# Shaping a minibinder against a Leisingera plasmid mobilization protein

The starting design is a helical minibinder of 92 residues that lies along two helices of a plasmid mobilization protein from Leisingera.

Target sequence: MTERRTHMVKFRLSETENQQLEQLARQSGFATKAGYLRHAALETGGGDAALAEEIGKLGLAVNALHGRVPASRIGRLAEAVCRLAEALAMRGAAR

Starting binder: SKEDVKFIDILEDAHKGVKKIAKIPKVKESKKTSRALKEINQLLLELLEVFMEAVDAAGDNSEEAKKLKKRQDKLKKDLEKQQKEFEEAEKQ

The predicted pose of the binder on its target:
């Protein structure tokens, strides 16, 4: 499998911001700051993994209503959760 | 009933999720995000109200039914408070 990353993004951080970023990458199991940033920005819609986790929990709660409420109401709830994820650049299949 | 307890558990969990997400600064700053949360909260309130009507219609006076009604009442108040907070945030 060939994986190509041909674009570079460059920006500056304060010393404090850099240390915090290094700690977050390490705690999250990423080998590099760049890997963490890419994951946080692309999969959580703005770099907040905690937010993605809470939206996921909300989606699971809505799915648990299947068979207990009319399908039209489940559809409206699921659509609203999807709009929430999209507004934060998150999708149900996002990683 | 067991199904009623599961249903209120799910609604309570969904409410907790809405409340936690609403406190995140990135979410507070986005009108699209706040509007989506408000819609979810309103739908939960509508579901709870239908649920409350069904429980009342069953006429069950057991201790379990009384506990369920207390949970329903508390959740309704919490959802209404959250809805009011969303509405107030939209004015700003």
């Amino acid at each position: 499998m060939t994986e190509r990353r041909t674009h570079m993004v460059k920006f500056r951080l304060s010393e404090t911001e850099n240390q915090q970023l290094e700690q977050l990458a390490r705690q999250s199991g990423f080998a590099t700051k760049a890997g963490y940033l890419r994951h946080a920005a692309l999969e959580t819609g703005g770099g907040d993994a905690a937010l993605a986790e809470e939206i996921g929990k909300l989606g699971l709660a809505v799915n648990a209503l299947h068979g207990r409420v009319p399908a039209s109401r489940i559809g409206r709830l699921a659509e609203a959760v999807c709009r929430l994820a999209e507004a934060l650049a998150m999708r149900g299949a996002a990683r | 009933s067991k199904e009623d307890v599961k249903f209120i558990d799910i609604l309570e969990d969904a409410h907790k999720g809405v409340k936690k997400i609403a406190k995140i600064p990135k979410v507070k700053e986005s009108k699209k995000t706040s509007r989506a949360l408000k819609e979810i909260n309103q739908l939960l309130l509508e579901l709870l109200e239908v649920f409350m009507e069904a429980v009342d219609a069953a006429g069950d006076n057991s201790e379990e039914a009384k506990k369920l009604k207390k949970r329903q009442d508390k959740l309704k108040k919490d959802l209404e408070k959250q809805q009011k907070e969303f509405e107030e945030a939209e004015k700003q």

Binder helix 1 sets F7, I10, V18 and I21 against a largely nonpolar target strip that includes L51, L58 and L65. A loop and helix 2 pass target L51, and helix 3 runs back from target L88 to V69. At the edges, binder E3, E39 and E46 form salt bridges with target R68, R83 and R73, respectively.

All structures here are model-generated, and the effects on binding are computed rather than measured. Each step mutates the parent sequence, meaning the best design so far.

## 1. T33M

Binder T33, on helix 3, touches target L84 and L88. T33M likely makes a far better binder than the parent sequence. Methionine keeps both leucines and reaches target A87 and R91, so its long, flexible side chain probably covers nonpolar surface that threonine leaves open. The mutation is carried forward.

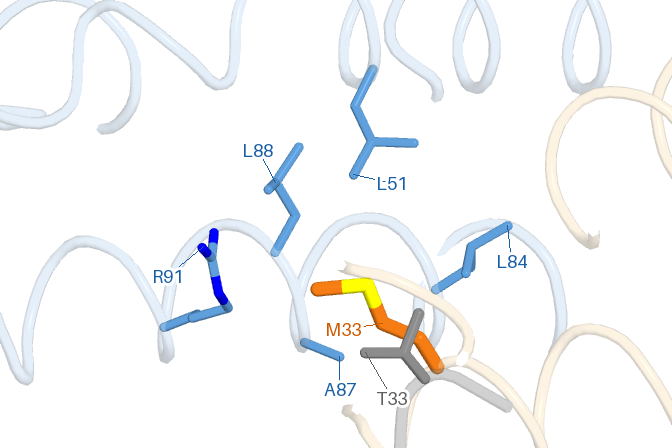
T33M near target L84, A87, L88 and R91, with the old side chain gray, the new one orange and target residues blue. These views use one predicted model apiece and draw its polar contacts as dashes; only those that persist from model to model count as bonds in the text.

## 2. K26Q/L47K

Binder K26, on helix 2, pairs with target D48, while L47, on helix 3, rests against target V69 and R73. The variant's predicted affinity drops sharply. Q26 meets target R91 instead, K47 only grazes target L77, and binder E46 loses its salt bridges. Lost charge pairs and a lysine near target R73 may both contribute.

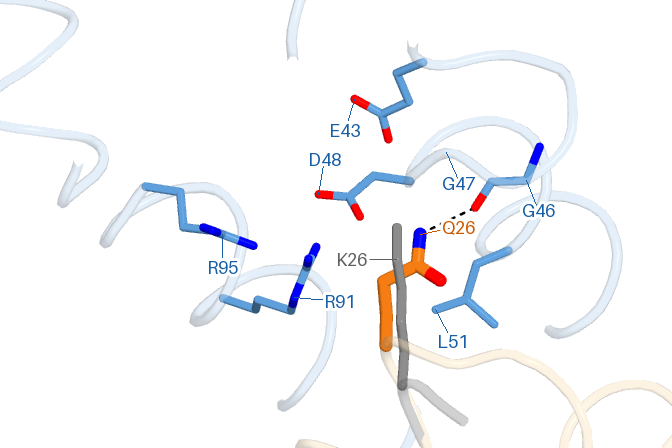
K26Q with target D48, L51 and R91.

## 3. K26R/E39G/L47F

Binder K26 and L47 change again, together with E39 on helix 3, which touches target A80 and pairs with R83. Should these mutations be made, recognition of the target is expected to deteriorate greatly. R26 retains the bridge to target D48 but nears the like-charged R91, F47 adds target L65 and L77, and G39 makes no lasting contact. Repulsion, a missing salt bridge and glycine's weak helix preference could outweigh the added packing.

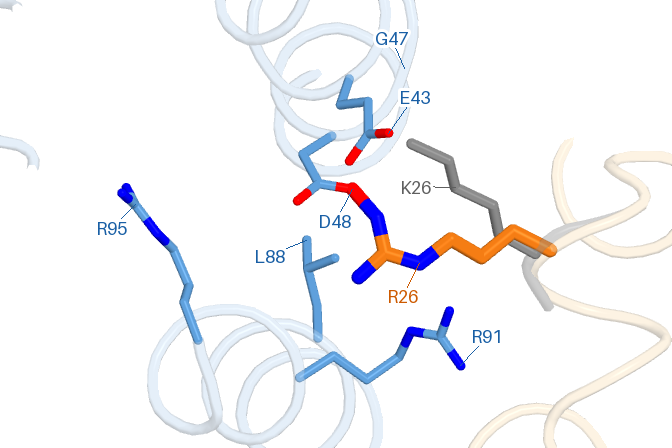
K26R with target D48, L88 and R91.

## 4. I10V

Binder I10, on helix 1, lies against target A64, L65 and R68. With I10V in place, the target is predicted to be engaged far worse than by the parent sequence. Valine touches A61, A64 and L65 but misses R68. Isoleucine's extra reach seems important, although this small shift hardly explains so large a loss.

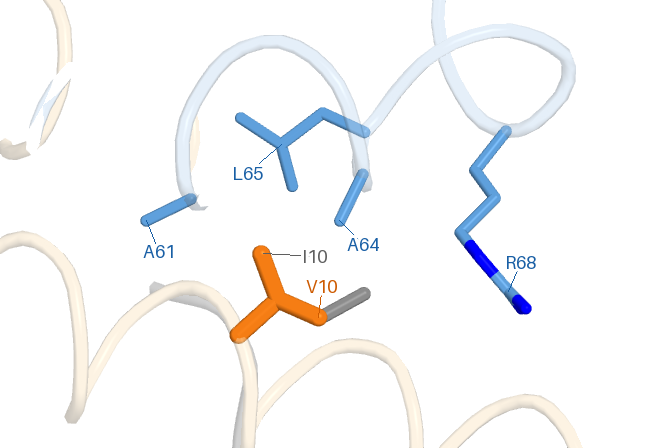
I10V with target A61, A64, L65 and R68.

## 5. I24F

Binder I24, in the loop after helix 1, only brushes target L51. Following I24F, the target is expected to be bound better than by the parent sequence. The ring spreads over target A50, L51 and E54, plausibly burying surface that isoleucine cannot reach. F24 is kept.

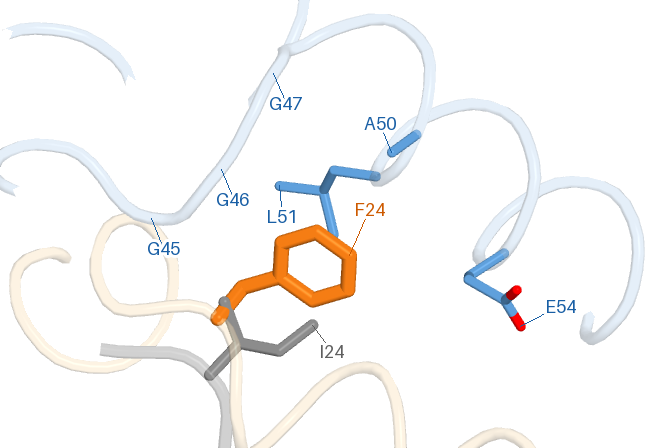
I24F with target A50, L51 and E54.

## 6. L47A

This step shortens binder L47, the neighbor of target V69 and R73. The variant's computed affinity appears lower than that of the parent sequence. Alanine holds only V69, which suggests that leucine supplies useful packing in this sequence context.

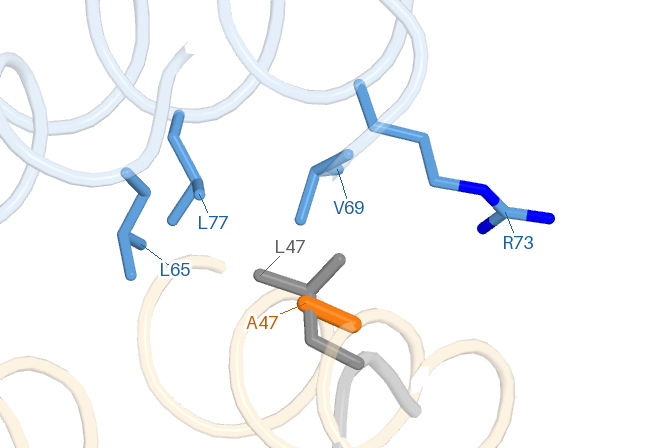
L47A with target L65, V69, R73 and L77.

## 7. A14W/P25H/L47E

Binder A14, on helix 1, skims target L58 and A61. P25, on helix 2, has no regular partner, and L47 touches target V69 and R73. Together, the mutations likely give a poorer binder than the parent sequence. W14 reaches target A61, V62, L65 and L77, H25 meets target L42, and E47 pairs with target R73. These gains do not explain the decline, though crowding by tryptophan or partial burial of glutamate might.

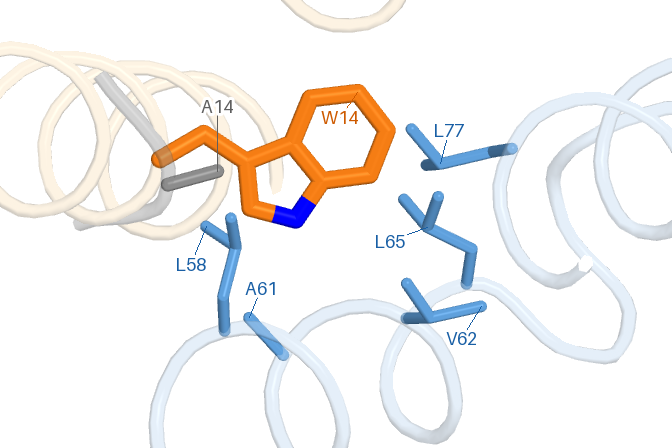
A14W with target L58, A61, V62, L65 and L77.

## 8. F7T/A36I

Binder F7, on helix 1, covers target L65, R68 and V69, while A36, on helix 3, touches target R83 and L84. The variant's predicted affinity increases. T7 retains only faint contact, and I36 keeps alanine's partners. Isoleucine may fill that space more fully, but neither mutation is tested alone. Both enter the parent sequence.

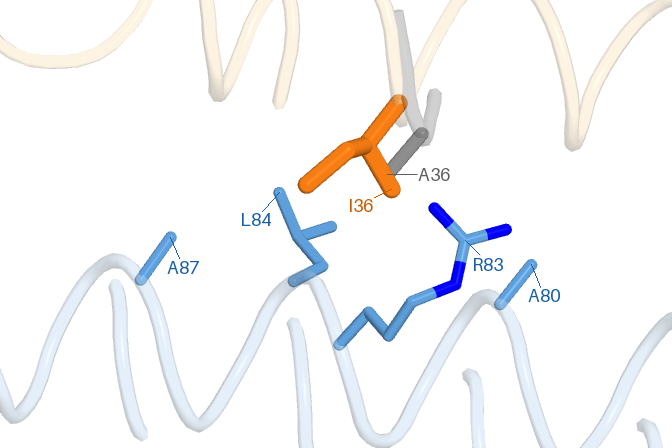
A36I with target A80, R83, L84 and A87.

## 9. V50D

Binder V50, on helix 3, meets target P70 and R73. Should V50D be made, recognition is predicted to continue essentially unaltered. Aspartate gives up P70 and forms a salt bridge with R73, apparently an even trade. The parent sequence keeps valine.

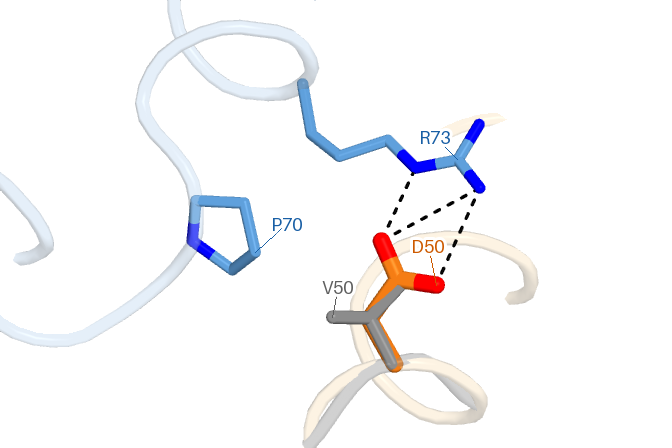
V50D with target P70 and R73, the old binder overlaid on the new pose.

## 10. F24V/L47A

Binder F24 covers target A50, L51 and E54, and L47 now touches only target V69. With F24V/L47A in place, the modelled target is engaged about as well as by the parent sequence. V24 retains just L51, and A47 makes only glancing contacts. New packing of binder T7 and I10 against target R68 may compensate. Neither mutation is kept.

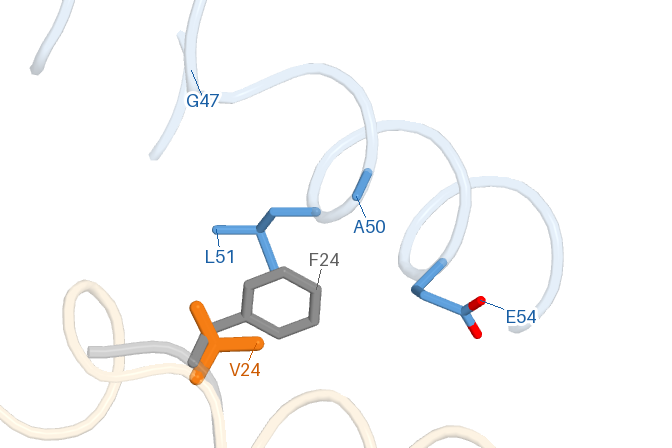
F24V with target A50, L51 and E54.

## 11. E3D/A14F/I21W

On binder helix 1, E3 pairs with target R68, A14 skims target L58 and A61, and I21 nestles among target L51, E54, I55 and L58. Following these mutations, the target is expected to be bound far worse. D3 keeps the salt bridge, F14 gains contacts, and W21 extends to target L84 and L88. However, binder positions 18, 21 and 40 all lose target L58, so the two rings may disturb a closely fitted core.

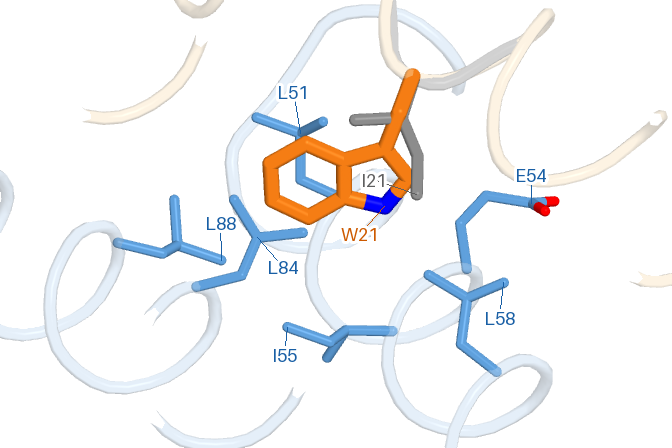
I21W with target L51, I55, L58, L84 and L88, the old binder overlaid on the new pose.

## 12. L44P

Binder L44, within helix 3, touches target L77. The L44P variant's computed affinity appears far lower than that of the parent sequence. Proline still meets L77, but binder V50 loses target P70 and R73. Lacking the backbone hydrogen that a helix needs, proline probably distorts this stretch.

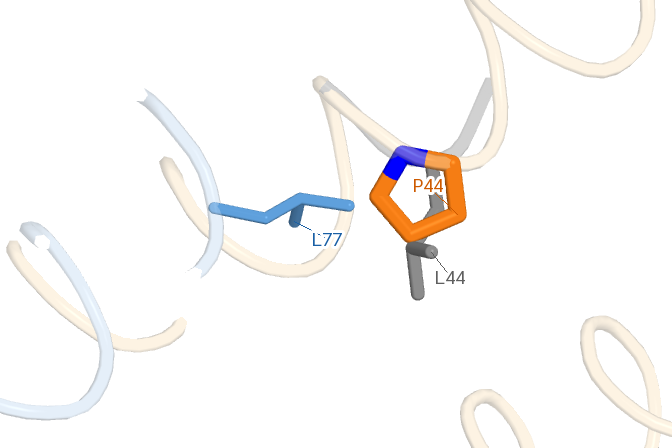
L44P with target L77, the old binder overlaid on the new pose.

## 13. L43I/V50M

On binder helix 3, L43 lies against target R76 and L77, and V50 against target P70 and R73. L43I/V50M likely leaves the binder on par with the parent sequence. Both replacements keep the same partners, suggesting some freedom in side-chain shape here. The parent sequence stays.

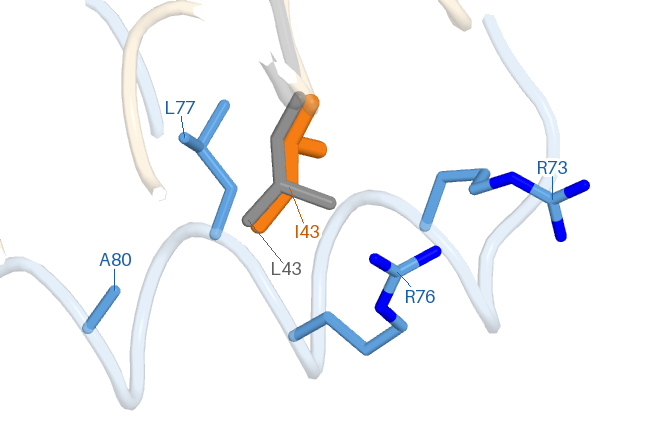
L43I with target R73, R76, L77 and A80.

## 14. L11F/K26A/L47A

Binder L11, on helix 1, touches target L65, K26 pairs with target D48, and L47 meets target V69. The variant's predicted affinity rises. F11 spans L65 and V69, A26 contacts target R91, and A47 is left with little contact. Binder T7 also gains a hydrogen bond to target R68. Since L47A alone is unfavorable in step 6, the ring may be taking over leucine's role at V69, although the individual effects are not separated. All three mutations are carried forward.

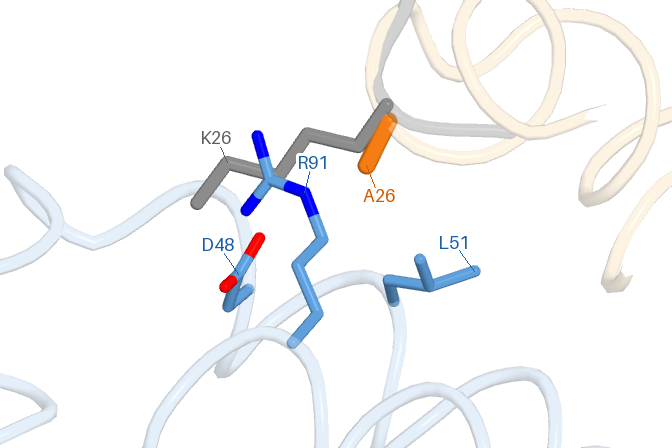
K26A with target D48, L51 and R91.

## 15. V50W

Binder V50 still rests against target P70 and R73. Should V50W be made, recognition is expected to remain much the same. Tryptophan adds target V69, while binder E46 loses its bridge to R73, and the two changes may cancel. Valine stays.

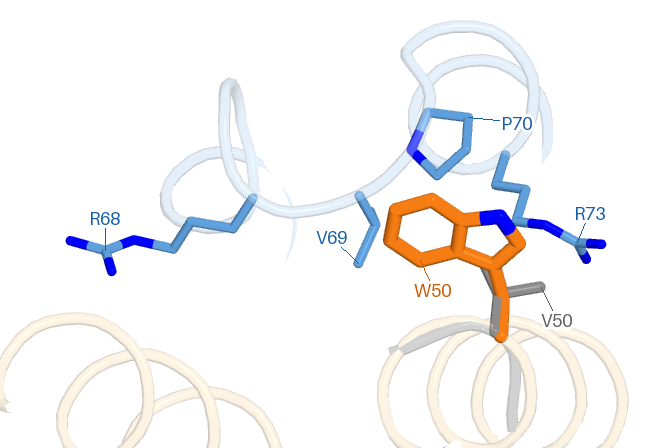
V50W with target V69, P70 and R73, the old binder overlaid on the new pose.

## 16. A14L/L43V

Binder A14 lightly brushes target L58 and A61, and L43 contacts target R76 and L77. With A14L/L43V in place, the target is predicted to be engaged about as well as before. L14 reaches target A61, V62 and L65, and V43 adds target R73. Binder I10 loses A61 and I40 loses target L84, so packing seems merely redistributed. Neither mutation is kept.

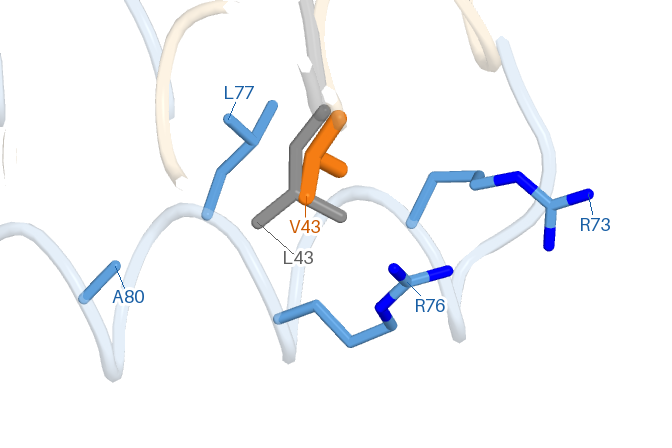
L43V with target R73, R76, L77 and A80.

## What this target wants from a binder

The best design comes from step 14 and carries F7T/L11F/I24F/K26A/T33M/A36I/L47A. It is predicted to bind far better than the start, with a confidently modelled interface.

Final binder: SKEDVKTIDIFEDAHKGVKKIAKFPAVKESKKMSRILKEINQLLLEALEVFMEAVDAAGDNSEEAKKLKKRQDKLKKDLEKQQKEFEEAEKQ

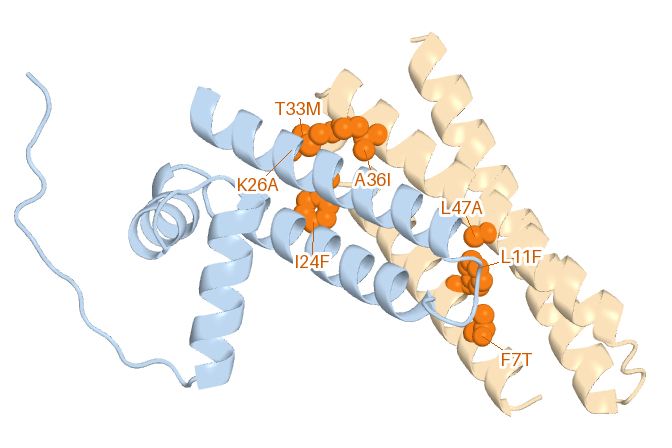
The final complex, with the target pale blue, the binder pale orange and side chains that differ from the start as orange spheres.

The predictions favor a closely fitted nonpolar core, with binder I10, V18, I21, I40, L43 and L44 covering target L51, L58, L65, L77 and their neighbors. Single mutations give the clearest preferences: isoleucine over valine at binder position 10, methionine at 33 against target L84, A87 and L88, and phenylalanine at 24 over target A50 and L51. Binder F11 and I36 suit the same nonpolar surface, but are supported only in combinations.

At the rim, the favored design keeps binder E3, E39 and E46 opposite target arginines. Binder position 43 appears to accept several branched nonpolar residues, position 50 tolerates acidic or bulky ones, and the value of leucine at 47 seems to depend on its neighbors.

The predictions argue against proline within helix 3. Less certainly, because the mutations come in groups, they also disfavor large rings at binder positions 14 and 21, glycine at 39 and a charge at 47.